Nanobody design against the extracellular globin of Ascaris suum

An aspartate on a loop between helices marked this site on the globin domain of Ascaris suum extracellular globin, and the starting nanobody surrounded it with basic side chains. All structures and effects on binding described here came from computational prediction, and none was measured.

Target sequence: CMRSLQHIDIGHSETAKQNGIDLYKHMFENYPSMREAFKDRENYTAEDVQKDPFFVKQGQRILLACHLLCASYDDEETFHMYVHELMERHERLGVQLPDQHWTDFWKLFEEFLEKKSHLCEHTKHAWAVIGKEFAYEATRHGK

Starting nanobody: EVQLVESGGGVVQPGGSLRLSCAASGFTIRKYVLYWYRQAAGIERELIASIYRNGMTYYVDSVKGRFTISRDNSENTMYLQMNSLRAEDTGLYYCTALRIRYKGGLRLEPFSYWGQGTLVTVSS

Here is the predicted structure of the unmutated complex.
Amino acid sequence: CMRSLQHIDIGHSETAKQNGIDLYKHMFENYPSMREAFKDRENYTAEDVQKDPFFVKQGQRILLACHLLCASYDDEETFHMYVHELMERHERLGVQLPDQHWTDFWKLFEEFLEKKSHLCEHTKHAWAVIGKEFAYEATRHGK
Amino acid sequence: EVQLVESGGGVVQPGGSLRLSCAASGFTIRKYVLYWYRQAAGIERELIASIYRNGMTYYVDSVKGRFTISRDNSENTMYLQMNSLRAEDTGLYYCTALRIRYKGGLRLEPFSYWGQGTLVTVSS
């Protein structure tokens, strides 16, 4: 029940690269409004995501970020600092995302994890708690 | 040793107010998401309000606008201010807490046992 992220390989293996790609394929298939964040890729299909090397690196980054959010959650100062660092990173890249993006991300990630492994109700609840606190801090950034 | 103790219940007329307390001992509440549940006769306990570590709150529709959850980490106590009470608010009120850690995966540390609760009776 407490092992959802342990089963998602992150790193440089072909499996780890595919996990990151699969997360973005899920996003592009099921959350079309989120495609707007990806300049010149807004109309990508899942097949386009699979083929574009950009999503190998992006997938690695986003899965690492999810691990770090979970790992830092119990230390509020570290969690908050990391959330705001993620937001500053987006600002430096010139990416502005609506508040809805941040509130929807935890649901997207839960769906992805369910496809990769079966989640128990306790794990789903934990991610919902972490995701809601993440979204709260992300939407307060710069305010 | 580790306890959450509910108090502040009583008998009140419709439209009245009560303030419930949930005092923690044996641990500090700062790292916990805190919850109020209620149980009417013949019905399962239902979640009615939550307060997160960062102060964010959640309420079910039936109490929204009438109840206010709050926490005081320095007093190690959570509160539920109940205004505009109705007969359907009658029941036993319980508090509980949740902490999430990461040790090779997410670990949920729920408070394992329900306390005695505090009885709220709304009667004319």

Numbering ran sequentially along each chain, without an antibody scheme. The aspartate, target Asp74, formed salt bridges with binder Lys31, Arg99 and Arg101. The binder's CDR2 lay against the target helix carrying Val129, Lys132, Glu133 and Tyr136, while CDR3 reached toward the target's N-terminus. Each design was made by mutating the best binder so far, called the parent.

1. Y52I, I100Y, G104F and L106I together were predicted to weaken binding greatly. In the parent, binder Tyr52 lay along the target helix, and Ile100 sat among target Tyr73, Ala126, Val129 and Ile130. A tyrosine may have been too bulky for that hydrophobic patch, but the mutant could not be placed reliably, and no single mutation could be blamed.

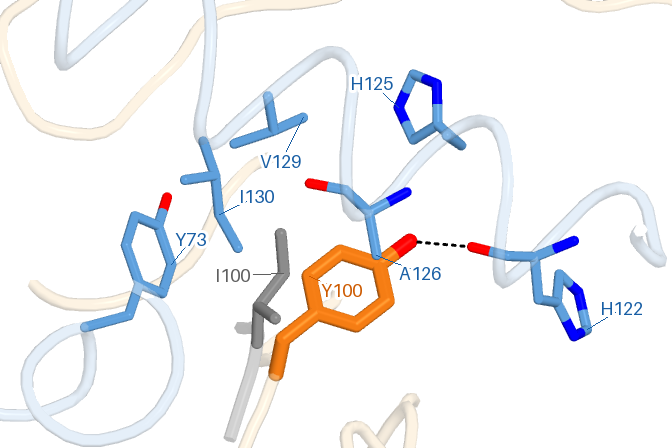
I100Y beside target Tyr73, Ala126, Val129 and Ile130, with the old side chain in gray, the new one in orange and target residues in blue. Here and below, any dashes link polar atoms that lie close in one sampled model; only those that persist from model to model count as bonds in the text.

2. With Y35V, G104D, R107Y and L108Y, predicted affinity was far lower. Valine could not replace the hydrogen bond from binder Tyr35 to target His125, and a larger ring may have fitted poorly where binder Leu108 had met target His122 and Ala126. No dependable model of the complex emerged to check either idea.

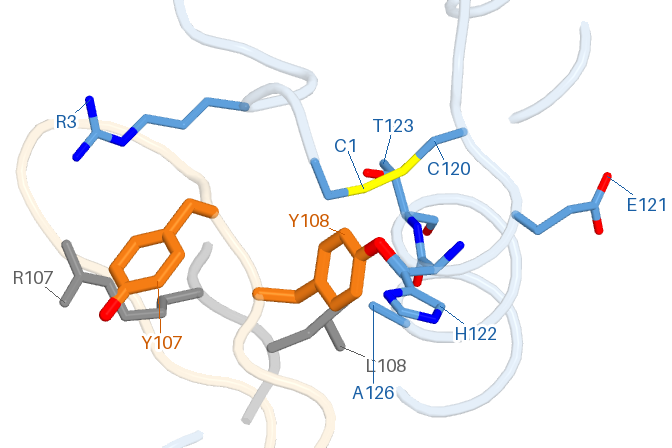
L108Y and R107Y near target Cys1, Arg3, His122 and Ala126, with the parent overlaid on the new pose.

3. The combination of K31W, Y52I, I100N and L108Y was computed to be highly unfavorable. It removed the lysine charge that had paired with target Asp74 and put a polar amide in place of binder Ile100. Either loss could have mattered, though the binding mode was too uncertain to tell. The starting design remained the parent.

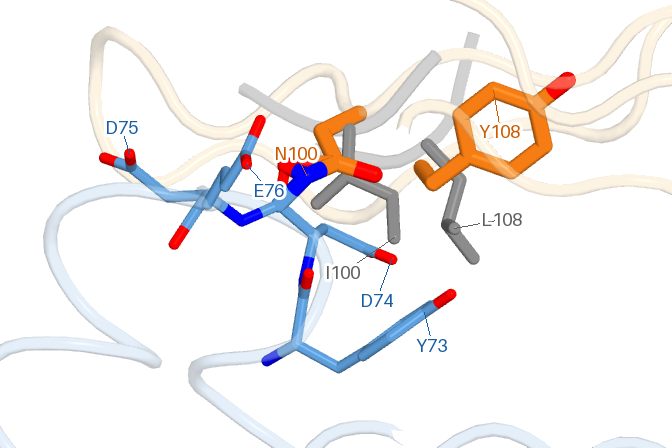
I100N and L108Y with target Tyr73, Asp74, Asp75 and Glu76, the parent superimposed on the new pose.

4. M56I, G105P, L106G and F111N left predicted affinity about the same and were not kept. The binder shifted, with Pro105 and Gly106 making backbone hydrogen bonds to target His7 and His67, respectively. Position 106 gave up target Met2 and Cys70, and binder Arg30 and Arg101 lost their salt bridges. Gains and losses apparently cancelled.

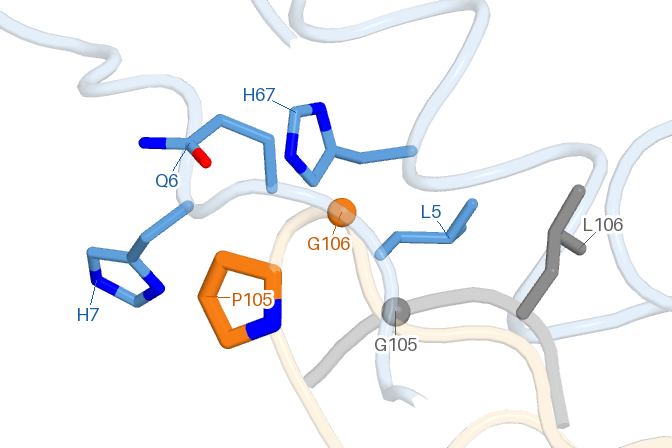
L106G and G105P near target Gln6, His7 and His67, with the parent overlaid on the new pose.

5. L106M alone was predicted to strengthen binding greatly, and this design became the parent. The CDR3 leucine had touched target Cys70 and shared a backbone hydrogen bond with target Met2. Methionine kept the Cys70 contact and reached target Ala126 and Trp127. Better hydrophobic packing in this loop arrangement probably outweighed the loss of the Met2 bond and of another between binder Gly104 and target Gln6.

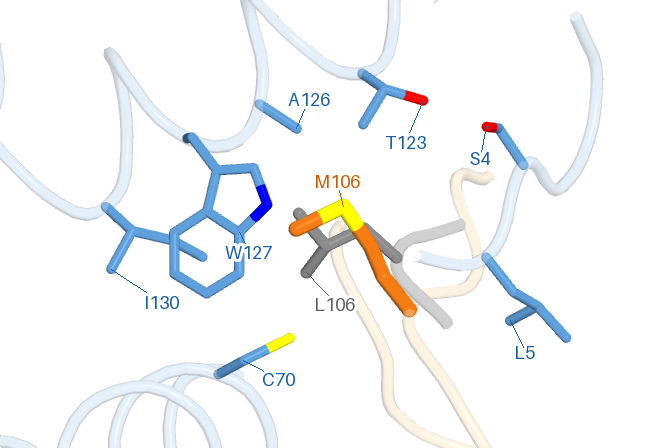
L106M among target Cys70, Thr123, Ala126, Trp127 and Ile130.

6. R30S alone lowered predicted affinity. In CDR1, Arg30 had formed a salt bridge with target Glu76, which the short, neutral serine scarcely reached. Neighboring binder Lys31 also lost its salt bridge to target Asp74. Poorer charge pairing with this acidic stretch was the likely cost, despite new CDR3 contacts with target Met2 and Gln6.

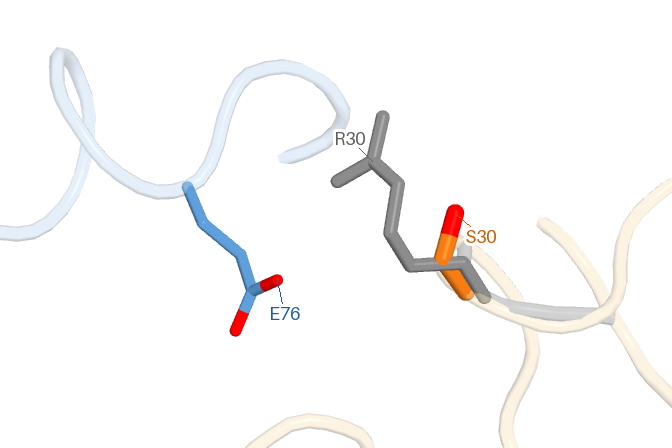
R30S beside target Glu76.

7. Introducing V33E, M56E, Y102A and L108F was computed to be strongly unfavorable and left the binder without a credible placement. Alanine removed the ring that had rested on target Cys70 and Ala71. Binder Val33 had lain near target Glu133, so a glutamate there may also have been repelled.

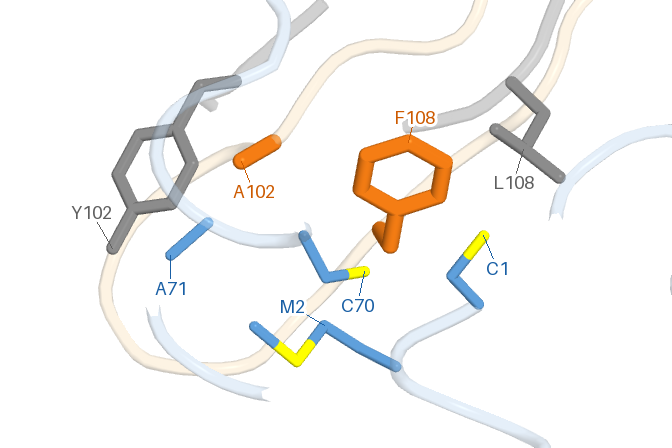
L108F and Y102A with target Cys1, Met2, Cys70 and Ala71, the parent superimposed on the new pose.

8. For R101Y, predicted affinity was probably lower. Binder Arg101 had both leaned against target Asp74 and formed a salt bridge with it. Tyrosine preserved only the packing, which suggested, tentatively, that the charge itself was useful. Arginine was retained.

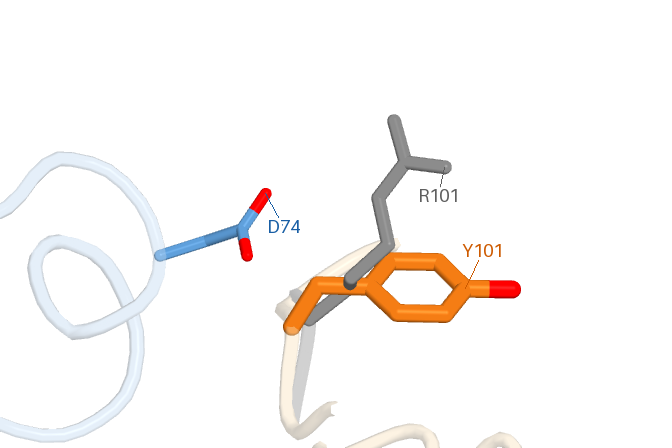
R101Y beside target Asp74.

9. Y52N, R99D, G105L and R107Y were predicted to weaken binding severely. R99D turned a salt-bridge partner of target Asp74 into a like charge, and Y52N removed the ring covering target Val129, Lys132 and Glu133. Both were plausible causes, but the modelled complex was too uncertain to show new contacts.

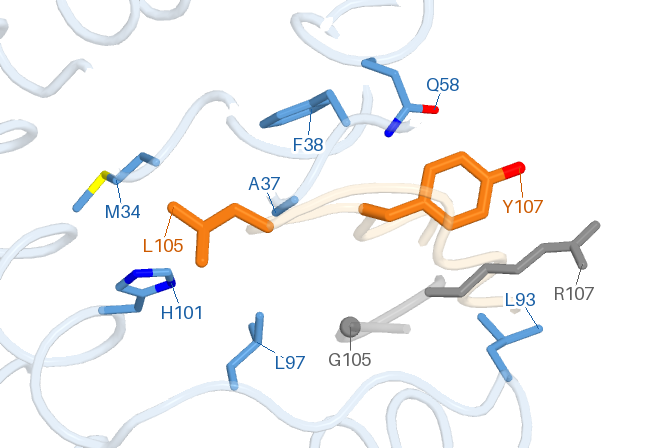
G105L and R107Y with target Met34, Phe38, Leu93 and Leu97, the parent superimposed on the new pose.

10. The set Y102N, M106L, R107K and P110V was computed to be roughly neutral, so the parent stood. Binder Asn102 still met target Cys70 and Ala71. The restored Leu106 took up a new position against target Ile8, Cys66, His67, Phe109 and Trp127, leaving Cys70 and Ala126. Binder Lys107 touched target Leu5, while Val110 only grazed target His122 and Ala126. One packing arrangement seemed to have been traded for a comparable one.

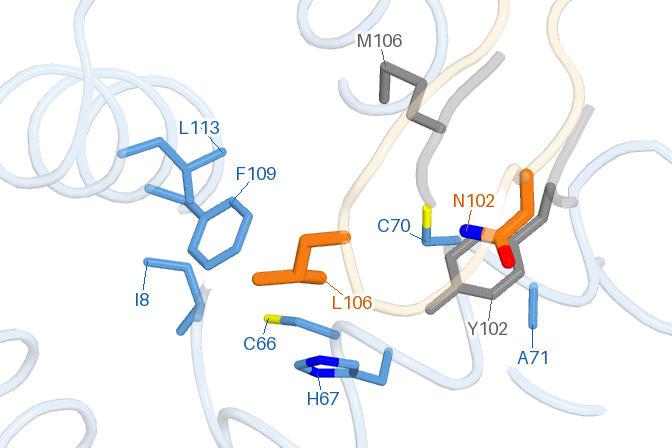
M106L and Y102N near target Ile8, Cys66, Cys70 and Phe109, with the parent overlaid on the new pose.

11. With M56L, Y58E, M106L and P110I, predicted affinity was higher, and all were carried forward. Previously idle binder positions joined the interface: Glu58 formed a salt bridge with target Lys132, and Ile110 covered target His122 and Ala126. Binder Leu56 stayed on target Tyr136, while Leu106 settled into a pocket of target Ile8, Ile10, Cys66, Phe109 and Leu113. A similar leucine placement had brought no net gain in design 10, so positions 58 and 110 may have contributed, though neither was tested alone.

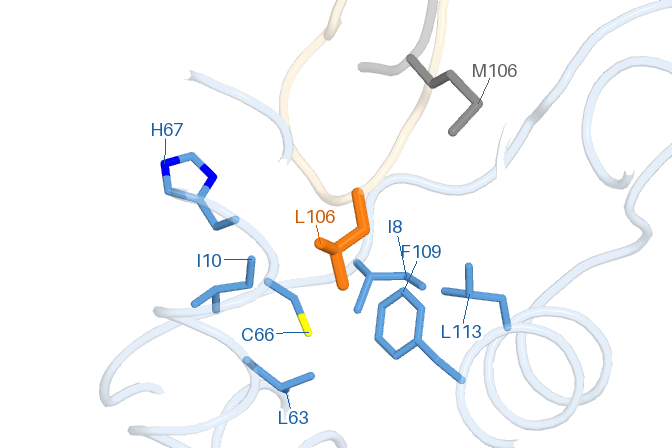
M106L among target Ile8, Ile10, Cys66, Phe109 and Leu113, with the parent overlaid on the new pose.

12. K103S, R107G, E109I and S112E were computed to be slightly favorable, giving a new parent. Glycine gave up most of the arginine's contact with target Gln6 and His7, but binder Ile109 now lay against target Arg3, and Glu112 hydrogen-bonded to target His122. Binder Leu108 and Ile110 gained backbone-to-backbone hydrogen bonds with target Ser4 and Met2, respectively. This strand-like pairing may have supplied the small gain.

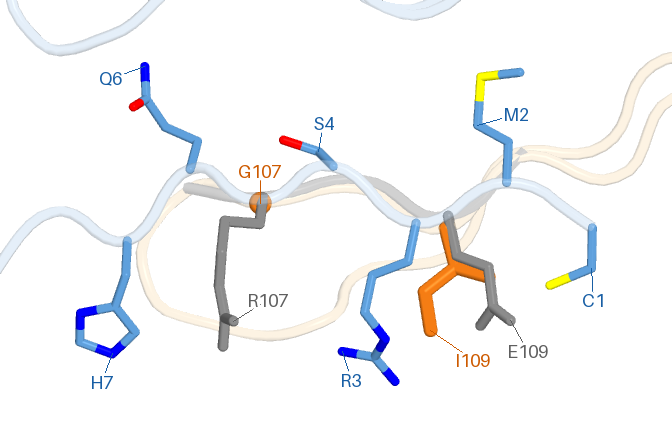
R107G and E109I alongside target Met2, Arg3, Ser4, Gln6 and His7.

13. R30S, G107S, I109E and I110V were predicted to weaken binding. Binder Arg30 had no stable contact in this parent, so its removal offered no clear explanation. Val110 kept the backbone bond to target Met2 but no longer covered target His122, Thr123 and Ala126, and binder Leu106 slipped from target Ile10 and Leu113. Looser hydrophobic packing may have outweighed the new hydrogen bond from binder Ser107 to the backbone of target Gln6.

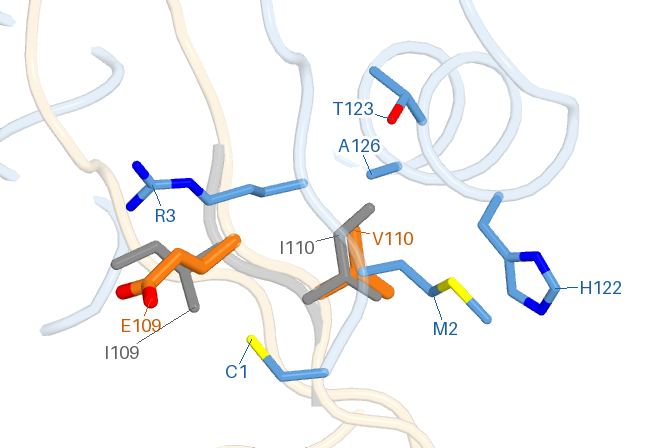
I110V and I109E with target Met2, Arg3, His122, Thr123 and Ala126.

14. After R53A, Y102H, G107H and I109D, predicted affinity was much lower. Binder Arg53 had engaged target Tyr73 and Glu76 and formed a salt bridge with Glu133, nearly all of which alanine lost. Binder His102 no longer reached target His67, Asp109 left target Arg3, and Arg101 parted from target Asp74. New contacts between binder His107 and target Ser4 and Leu5 apparently could not offset such widespread losses.

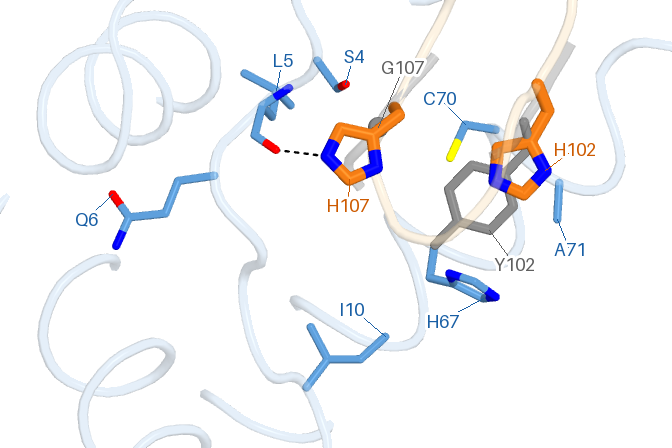
Y102H and G107H near target Ser4, Leu5, His67, Cys70 and Ala71.

15. Combining R53L, I100N, G105N and L106H was computed to be very unfavorable. The design removed the charge facing target Glu133 and placed polar side chains at binder positions 100 and 106, both previously in hydrophobic surroundings. Burying such groups without hydrogen-bond partners is generally costly, but with no trustworthy model of the complex this remained an inference.

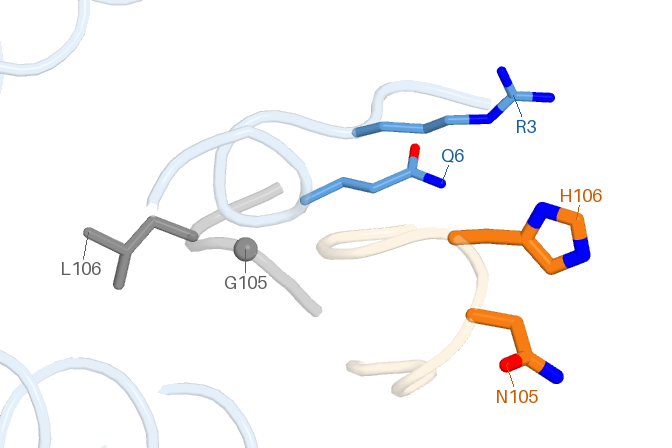
L106H and G105N with target Arg3 and Gln6, the parent superimposed on the new pose.

Design 12 was the best overall, with far higher predicted affinity than the start and a confidently modelled interface. It carried M56L, Y58E, K103S, R107G, E109I, P110I and S112E. Position 106 had passed through methionine and returned to leucine, now seated in a different place.

Final sequence: EVQLVESGGGVVQPGGSLRLSCAASGFTIRKYVLYWYRQAAGIERELIASIYRNGLTEYVDSVKGRFTISRDNSENTMYLQMNSLRAEDTGLYYCTALRIRYSGGLGLIIFEYWGQGTLVTVSS

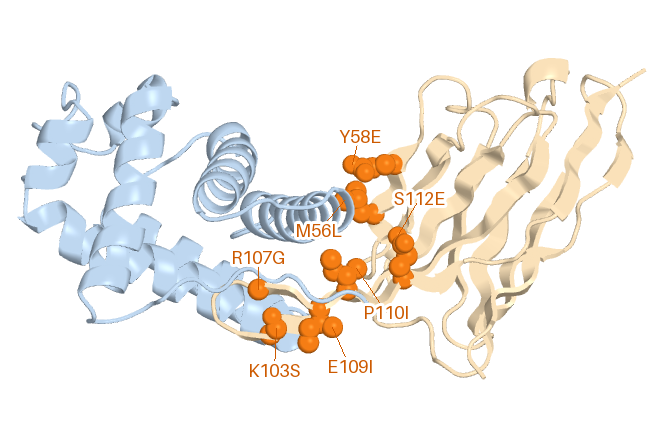
The whole final complex, with the target in pale blue, the binder in pale orange and side chains that differ from the start as orange spheres.

The predictions favored a binder that matched the target's charges. Binder Lys31, Arg99 and Arg101 surrounded target Asp74, binder Arg53 paired with target Glu133, and binder Glu58 met target Lys132. They also favored aliphatic side chains in CDR3: Ile100 between target Tyr73 and the Val129 helix, Leu106 in the pocket lined by target Ile8 and Phe109, and Leu108 and Ile110 around target Ala126. Binder tyrosines at 35, 52 and 102 supplied ring packing, and the CDR3 backbone paired with the target's N-terminal segment.

The predictions argued against removing basic residues engaged with the acidic patch. They also disfavored designs that replaced binder Tyr52, put a polar or aromatic residue at 100, or placed an aromatic ring at 108, although those cautions rested only on mutations made in combination.